# Shaping a minibinder against a TonB C-terminal domain-containing protein

An exposed β-strand edge poses a double chemical problem. Its backbone offers hydrogen bonds that demand precise geometry, while the side chains around it need partners of matching shape and polarity. On this target, a TonB C-terminal domain-containing protein from Bacteroidota, such a strand lies beside a helix bearing both nonpolar and charged residues.

Target sequence: MSCDFFQKKKLAEEEMIDTIIDYKSVDTFPLFPDCDSIPSHEKQRVCSQIKLSEHIFASLSESNIITARKVADTVRVKLLVSSSGKVSLTNVEMSDNLLKQIPTIDSLLKNSIATMPVLKPALKRGIPVATEFSLPIVIVN

Starting minibinder, 64 residues: LKIFFYFAENDEDEKEMEKVIIELLKLVKKGKYKEAMKLLKKMGKKSSPEKYQVLLHQLNRNMQ

Co-folded model of the target and the binder:
Amino acid sequence: MSCDFFQKKKLAEEEMIDTIIDYKSVDTFPLFPDCDSIPSHEKQRVCSQIKLSEHIFASLSESNIITARKVADTVRVKLLVSSSGKVSLTNVEMSDNLLKQIPTIDSLLKNSIATMPVLKPALKRGIPVATEFSLPIVIVN
Amino acid sequence: LKIFFYFAENDEDEKEMEKVIIELLKLVKKGKYKEAMKLLKKMGKKSSPEKYQVLLHQLNRNMQ
């Protein structure tokens, strides 16, 4: 009776999957697997944000970063979470001073993201979508 | 080494979060962690407790 409906739904899903959506526009932020069981949407988001930050924090802490001078600066990373939940690093912006102080920071961030688990992808209208967001990382020593 | 991450849900949140981060860093640089905790809790009462939970978590980590 209604093969039309199924086909129209499939086409809409394929169009959404190919589109990168700003994370502020998605209905559900990408989730770490451990956060899926939390019943509150808002608490799920906080759980995932904490786990993301802890993953990167652990990678940077393991490196025993030492700076010759005091630093107070922001690194801006852009992260892409694909419609299948794979996390990738698409851009890193930092000052020349921070790069001089922490010359390994780019490789440390790349490695941290490369070891990320597969996440539950962002959802828009119930459809998994790719999303990209900027993550400011403030470093103070 | 102290590291803070922040997230904003929209442009309005982003402007507020940037102001809070500036004040937070002033307190952290002076070693005033209790005052920094009070700032984040106060801001959460004004808006939403969940909004500043990530920063509170990170602040507790940096206090050891």

All structures and outcomes here are computed, so statements about binding describe the predicted quality of an interface and rest on no experiment.

In the starting model, the binder's first strand pairs with the backbone of target V138 and V140. Its first helix also reaches that strand, and its third helix lies along the target helix. Each mutant is made from and compared with the baseline, the best design so far. Substitutions are always in the binder, and target residues are identified as such.

## L1E and I21V

The binder's N-terminal L1 rests against target I65, I139 and N141, while I21, in the first helix, only grazes target V138. With L1E and I21V together, predicted binding is about the same, and the baseline stays.

E1 keeps the contact with target N141 and trades the nonpolar ones for a hydrogen bond to the backbone of target T67. V21 remains peripheral. Elsewhere, binder E14 gains a salt bridge to target R76 as binder E9 and D11 lose theirs, so gains and losses may cancel.

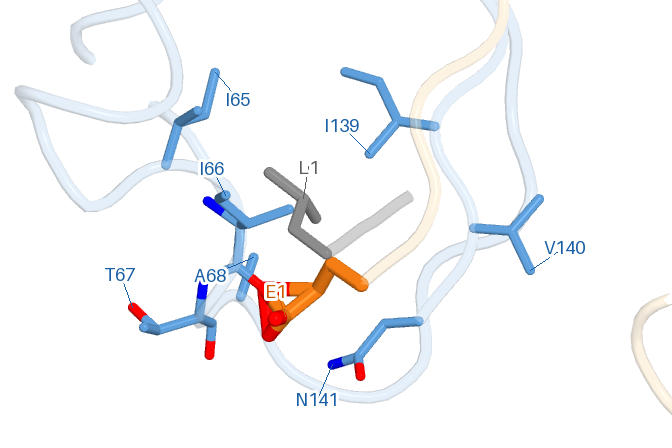
L1E near target I65, T67, I139 and N141, with the old side chain in gray, the new one in orange and target residues in blue. Dashes in these pictures mark polar contacts in a single prediction; a bond that most other predictions lack is treated as absent in the text.

## E9Y

E9, in the loop after the binder's strand, forms a salt bridge with target R45 but lies near the like charge of target E42. E9Y makes no appreciable difference to the prediction and is set aside.

The tyrosine lies against target R45 and Q49 and hydrogen-bonds to the latter. Removing the charge gives up an attraction and a repulsion together, plausibly an even trade.

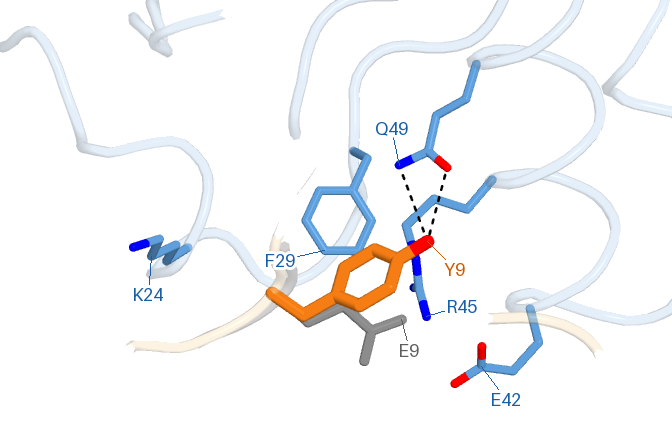
E9Y beside target E42, R45 and Q49.

## L1F

L1F puts an aromatic ring where leucine meets target I65, I139 and N141. Predicted binding holds level, and leucine stays.

Phenylalanine touches the same residues, which suggests that this patch accepts a larger nonpolar group without rewarding it.

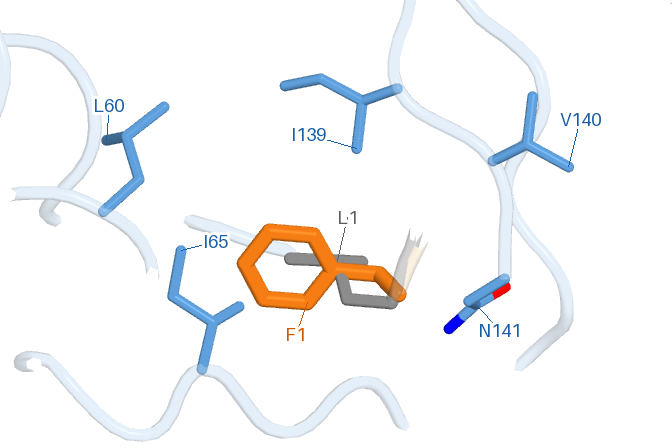
L1F with target I65, I139 and N141.

## K2F and F7I

Binder K2 pairs with target V140 through its backbone, and F7, just past the strand, contacts target Q49, L52 and L135. The combination of K2F and F7I is expected to help, and it becomes the baseline.

F2 keeps the backbone bond and adds side-chain packing against target V140. I7 still meets target Q49 but otherwise shifts to target Y23, F29 and F133, and binder A8 gains a backbone hydrogen bond with target S134. Covering the valine or extending the strand pairing could explain the gain, but the substitutions cannot be credited separately.

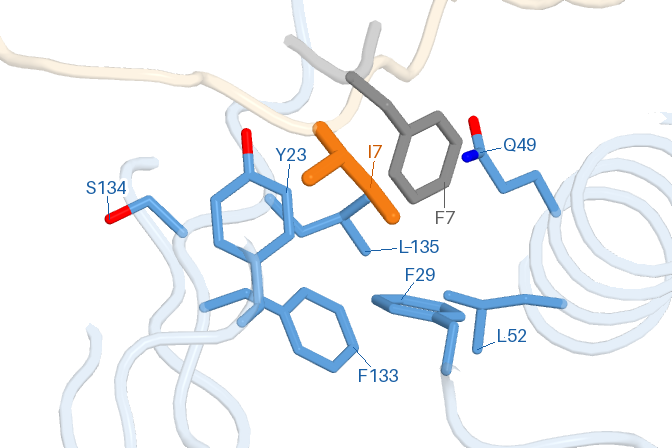
F7I among target Y23, F29, Q49, L52, F133 and L135.

## F5I

From the binder's strand, F5 reaches between the target's helix and strand, touching target S53, I56, F57, L60, L135 and I137. Predicted binding is stronger with F5I, which is carried forward.

Isoleucine retains all these partners except target L60, and binder I3 regains a contact with target F57 that the previous mutant had lost. β-branched residues favor strand conformations, and the smaller side chain may also let its neighbors settle into the groove.

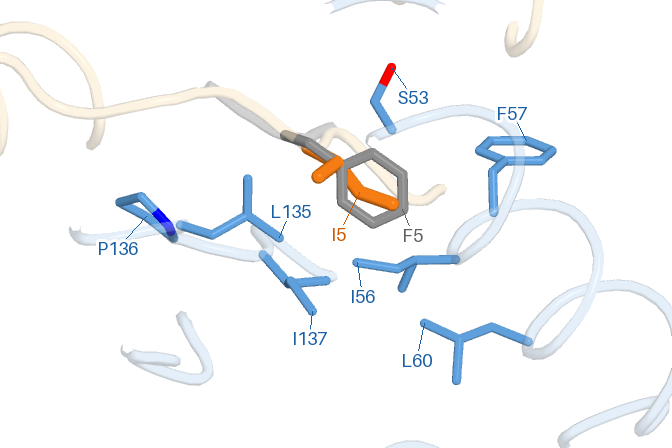
F5I with target S53, I56, F57, L60, L135 and I137.

## F2V and L25V

Binder F2 covers target V140, while L25, in the first helix, touches target V138 and V140. Shrinking both through F2V and L25V is neutral in the prediction, and neither is kept.

V2 retains just the backbone hydrogen bond, and V25 reaches only target V140. The ring at position 2 therefore seems dispensable in this setting.

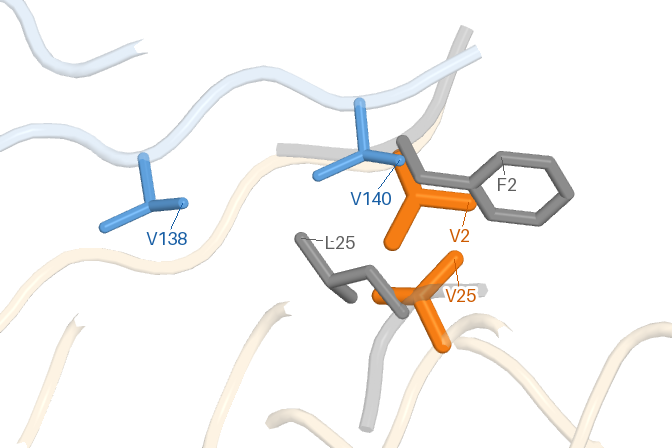
F2V and L25V beside target V138 and V140.

## I7N

I7N places a polar amide where the binder's isoleucine nestles among target Y23, F29, Q49 and F133. The result is neither a predicted gain nor a loss, so I7 remains.

Asparagine makes only glancing contact with these residues. The contacts do not explain why losing that packing costs so little.

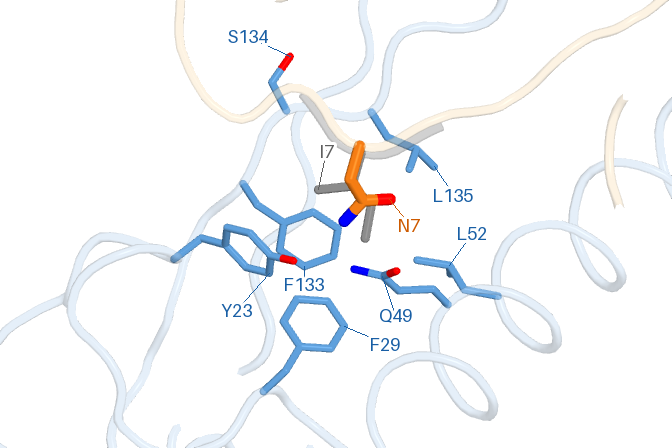
I7N near target Y23, F29, Q49 and F133.

## Q58T and R61Y

In the binder's third helix, Q58 hydrogen-bonds to target S53, and R61 lies across target E54 and F57, forming a salt bridge with the glutamate. Together, Q58T and R61Y are expected to hurt, and both are dropped.

T58 scarcely reaches target S53. Y61 preserves the packing but replaces the salt bridge with a hydrogen bond. Either weakened polar interaction could be responsible, as could threonine's poorer fit to a helix.

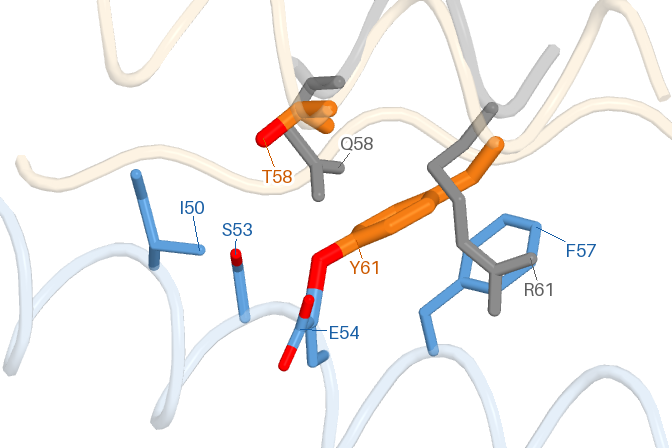
Q58T and R61Y facing target S53, E54 and F57.

## L1Y and K29M

Binder L1 contacts target I65, I139 and N141. K29, in the first helix, touches target N141 and hydrogen-bonds to its backbone, although the like charge of target K70 is close. L1Y with K29M gives weaker predicted binding, leaving the baseline in place.

Y1 loses target I139 and hydrogen-bonds to the backbone of target L60. M29 rests against target V140 and N141, but its side chain cannot donate a hydrogen bond. That loss may outweigh the relief of repulsion, though the tyrosine could also contribute.

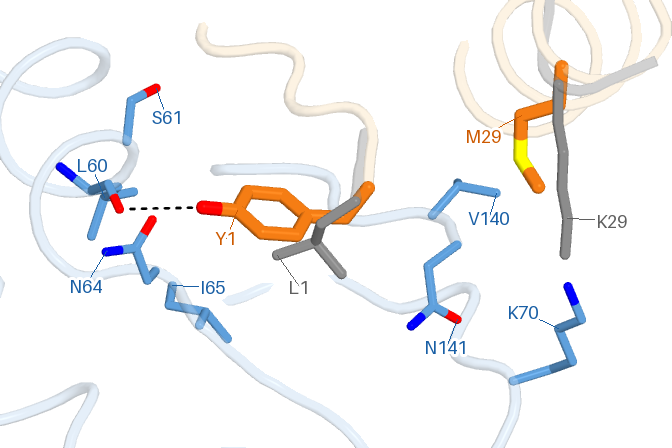
L1Y and K29M with target L60, I65, K70, V140 and N141.

## F4E

F4 sits midway along the binder's strand, where its backbone bonds to that of target V138. F4E brings a predicted loss and is discarded.

The backbone bond survives, so the contacts offer no clear explanation. Glutamate favors strands less than phenylalanine does, and the ring may also support the binder's own fold.

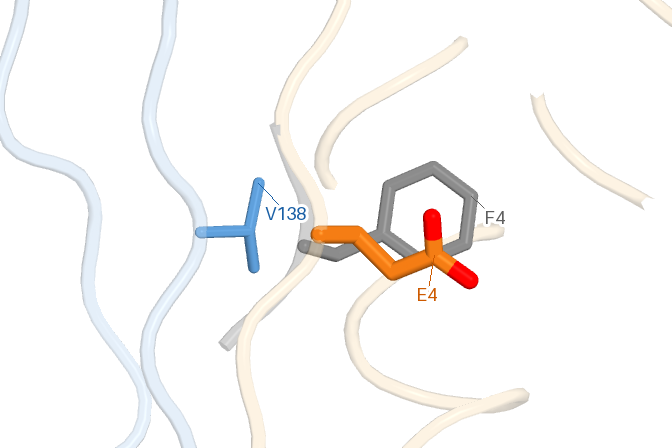
F4E next to target V138.

## E9I

In the current baseline, the binder's loop residue E9 leans on target K24. Predicted binding weakens with E9I, so glutamate stays.

Isoleucine still touches the lysine. Lost charge is an incomplete explanation, because uncharged tyrosine was tolerated in the starting design. A β-branched, wholly nonpolar residue may simply suit this loop poorly.

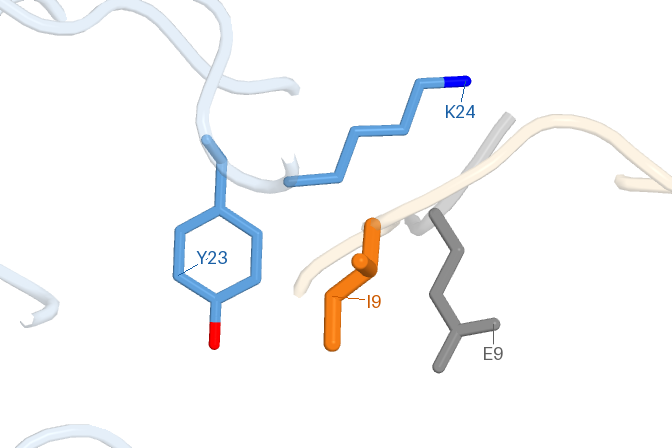
E9I beside target Y23 and K24.

## F2Y and E9D

F2Y adds a hydroxyl to the ring lying over target V140, and E9D shortens the acidic side chain beside target K24. This mutant yields a predicted gain and takes over as the baseline.

Y2 keeps the backbone bond and the packing, while D9 stays against target K24 and adds a hydrogen bond to target Y23. That bond is a plausible contributor, but neither substitution is tested alone.

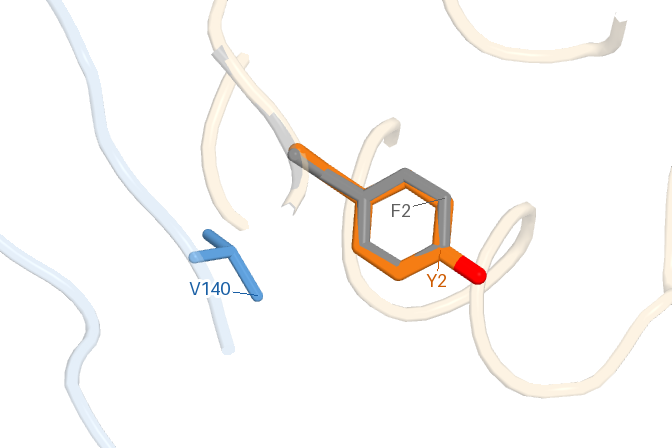
F2Y against target V140.

## I7F and Q53E

Binder I7 contacts target Y23, F29, Q49 and F133, whereas Q53, in the third helix, just brushes target V46. With I7F and Q53E, predicted binding is stronger, and both enter the baseline.

F7 returns to target Q49, L52 and L135, E53 settles against target V46, and binder Y6 regains target V138. Meanwhile, the hydrogen bonds from binder A8 to target S134 and from binder D9 to target Y23 disappear, so neither seems essential. Better packing may compensate. Restoring F7 also shows why F7I cannot be assumed helpful just because it was part of a favorable pair.

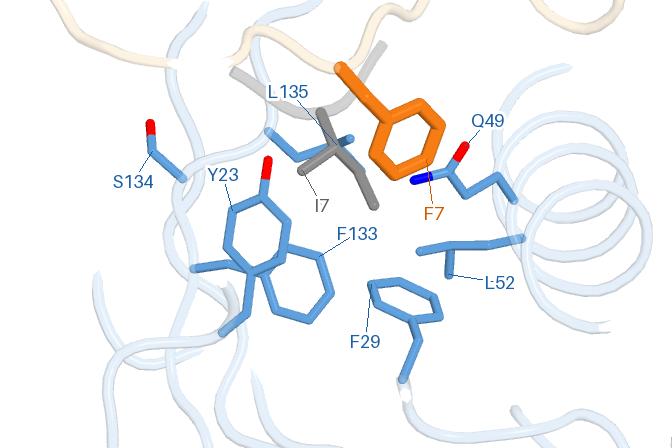
I7F among target Y23, F29, Q49, L52, F133 and L135.

## L1A and Y2R

At the binder's N-terminus, L1 meets target I65, I139 and N141, and Y2 covers target V140. L1A with Y2R produces a large predicted loss and is rejected.

A1 reaches only target N141, R2 keeps only its backbone bond, and binder I5 loses target F57. Earlier mutants gave up nonpolar contacts at either position without a net cost, so stripping both at once may be what loosens the strand.

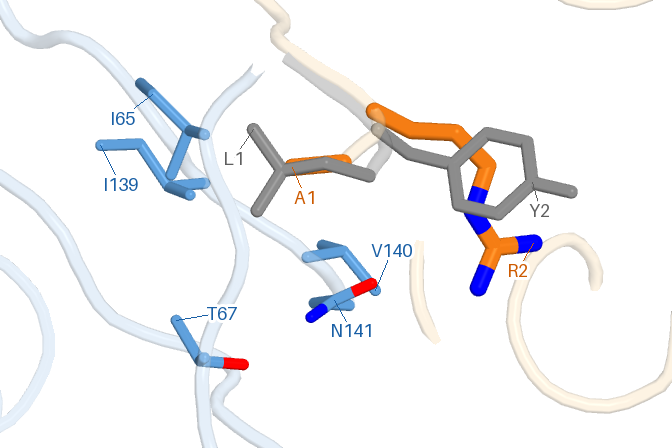
L1A and Y2R with target I65, I139, V140 and N141.

## E14P

E14, in the binder's first helix, forms a salt bridge with target R76 and touches target P136. E14P is expected to hurt and is not retained.

Proline makes no lasting contact with the target, and binder Y6 loses target V138. The missing charge pair is a likely cause, and proline, which lacks a backbone NH, may also disturb the helix.

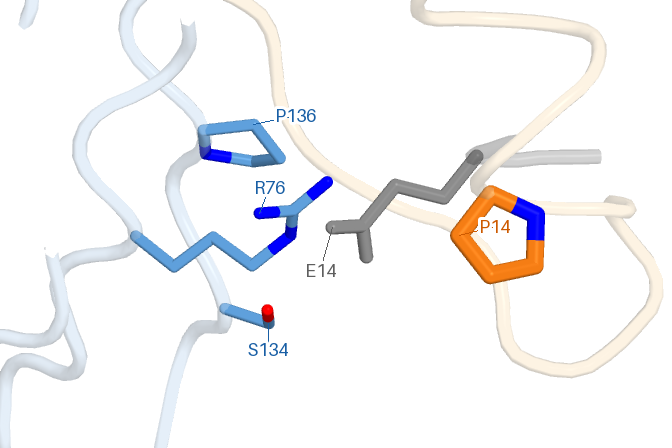
E14P near target R76, S134 and P136.

## Q58Y

Q58Y replaces the third-helix glutamine that hydrogen-bonds to target S53. Predicted binding is essentially unchanged, so the baseline keeps Q58.

Tyrosine preserves a hydrogen bond to that serine, adds one to the backbone of target E54, and spreads across target S53, E54 and F57. However, binder F7 loses target L52, and binder V54 loses target V46 and Q49. Local gains may be offset farther along the interface.

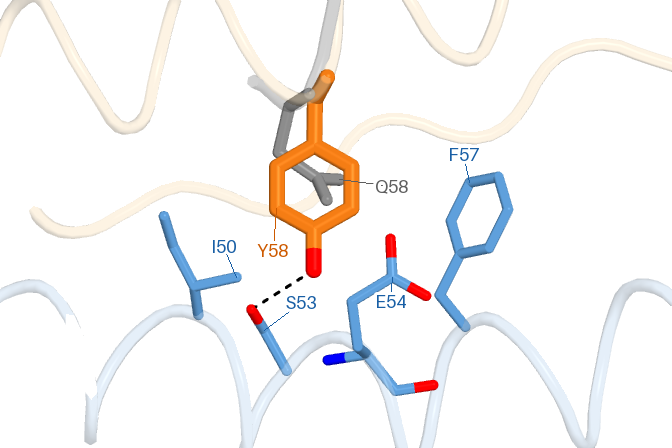
Q58Y facing target S53, E54 and F57.

## Y2L and H57V

Binder Y2 lies over target V140, while H57, in the third helix, contacts target I50 and E54 and hydrogen-bonds to the latter. Y2L and H57V leave the prediction about where it was, and neither is adopted.

L2 retains only the backbone bond, and V57 touches only target I50. Binder R61 exchanges its salt bridge for hydrogen bonds to target S53 and the backbone of target I50, a rearrangement that may compensate.

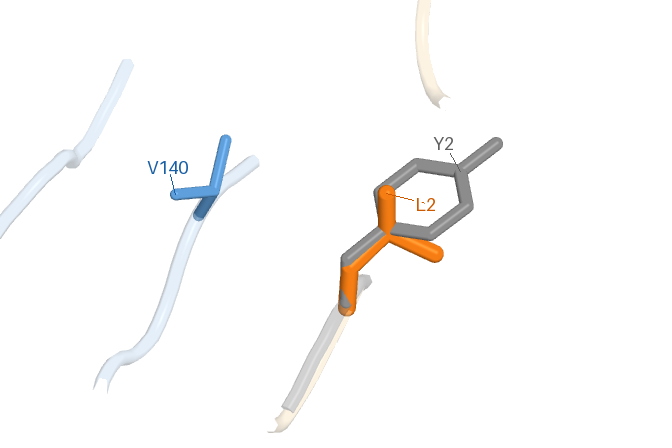
Y2L beside target V140.

## The final design: K2Y, F5I, E9D and Q53E

The best design overall is the baseline reached with I7F and Q53E: LYIFIYFADNDEDEKEMEKVIIELLKLVKKGKYKEAMKLLKKMGKKSSPEKYEVLLHQLNRNMQ

Its predicted binding is far stronger than that of the starting design, and its interface is modelled with confidence. Of its substitutions, only F5I has a predicted benefit shown in isolation.

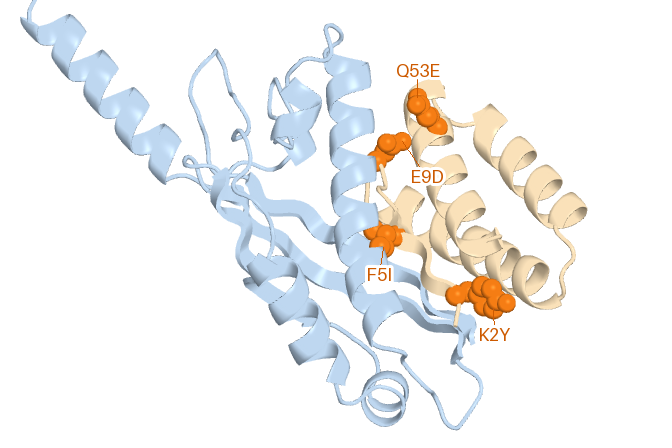
The final complex, with the target in pale blue, the binder in pale orange and the side chains that differ from the start as orange spheres.

## What this target wants from a binder

The predictions favor a binder strand whose backbone at positions 2, 4 and 6 pairs with target V140, V138 and P136. Between these, nonpolar side chains fill the groove: isoleucine at 3 against target F57 and L60, and isoleucine in preference to phenylalanine at 5. Leucine or phenylalanine suits position 1, and aromatic or aliphatic residues suit position 2. Position 7 is more permissive, with phenylalanine in the best design.

Around this core, the favored design has aspartate at 9 near target K24, glutamate at 14 facing target R76, and lysine at 29 bonding to target N141. Its third helix places glutamate at 53 against target V46, a long hydrogen-bonding side chain at 58 toward target S53, and arginine at 61 beside target E54.

The predictions argue against glutamate at 4, isoleucine at 9 and proline at 14. They also disfavor Q58T with R61Y, L1Y with K29M and, most strongly, L1A with Y2R, which removes nonpolar packing from both N-terminal positions at once.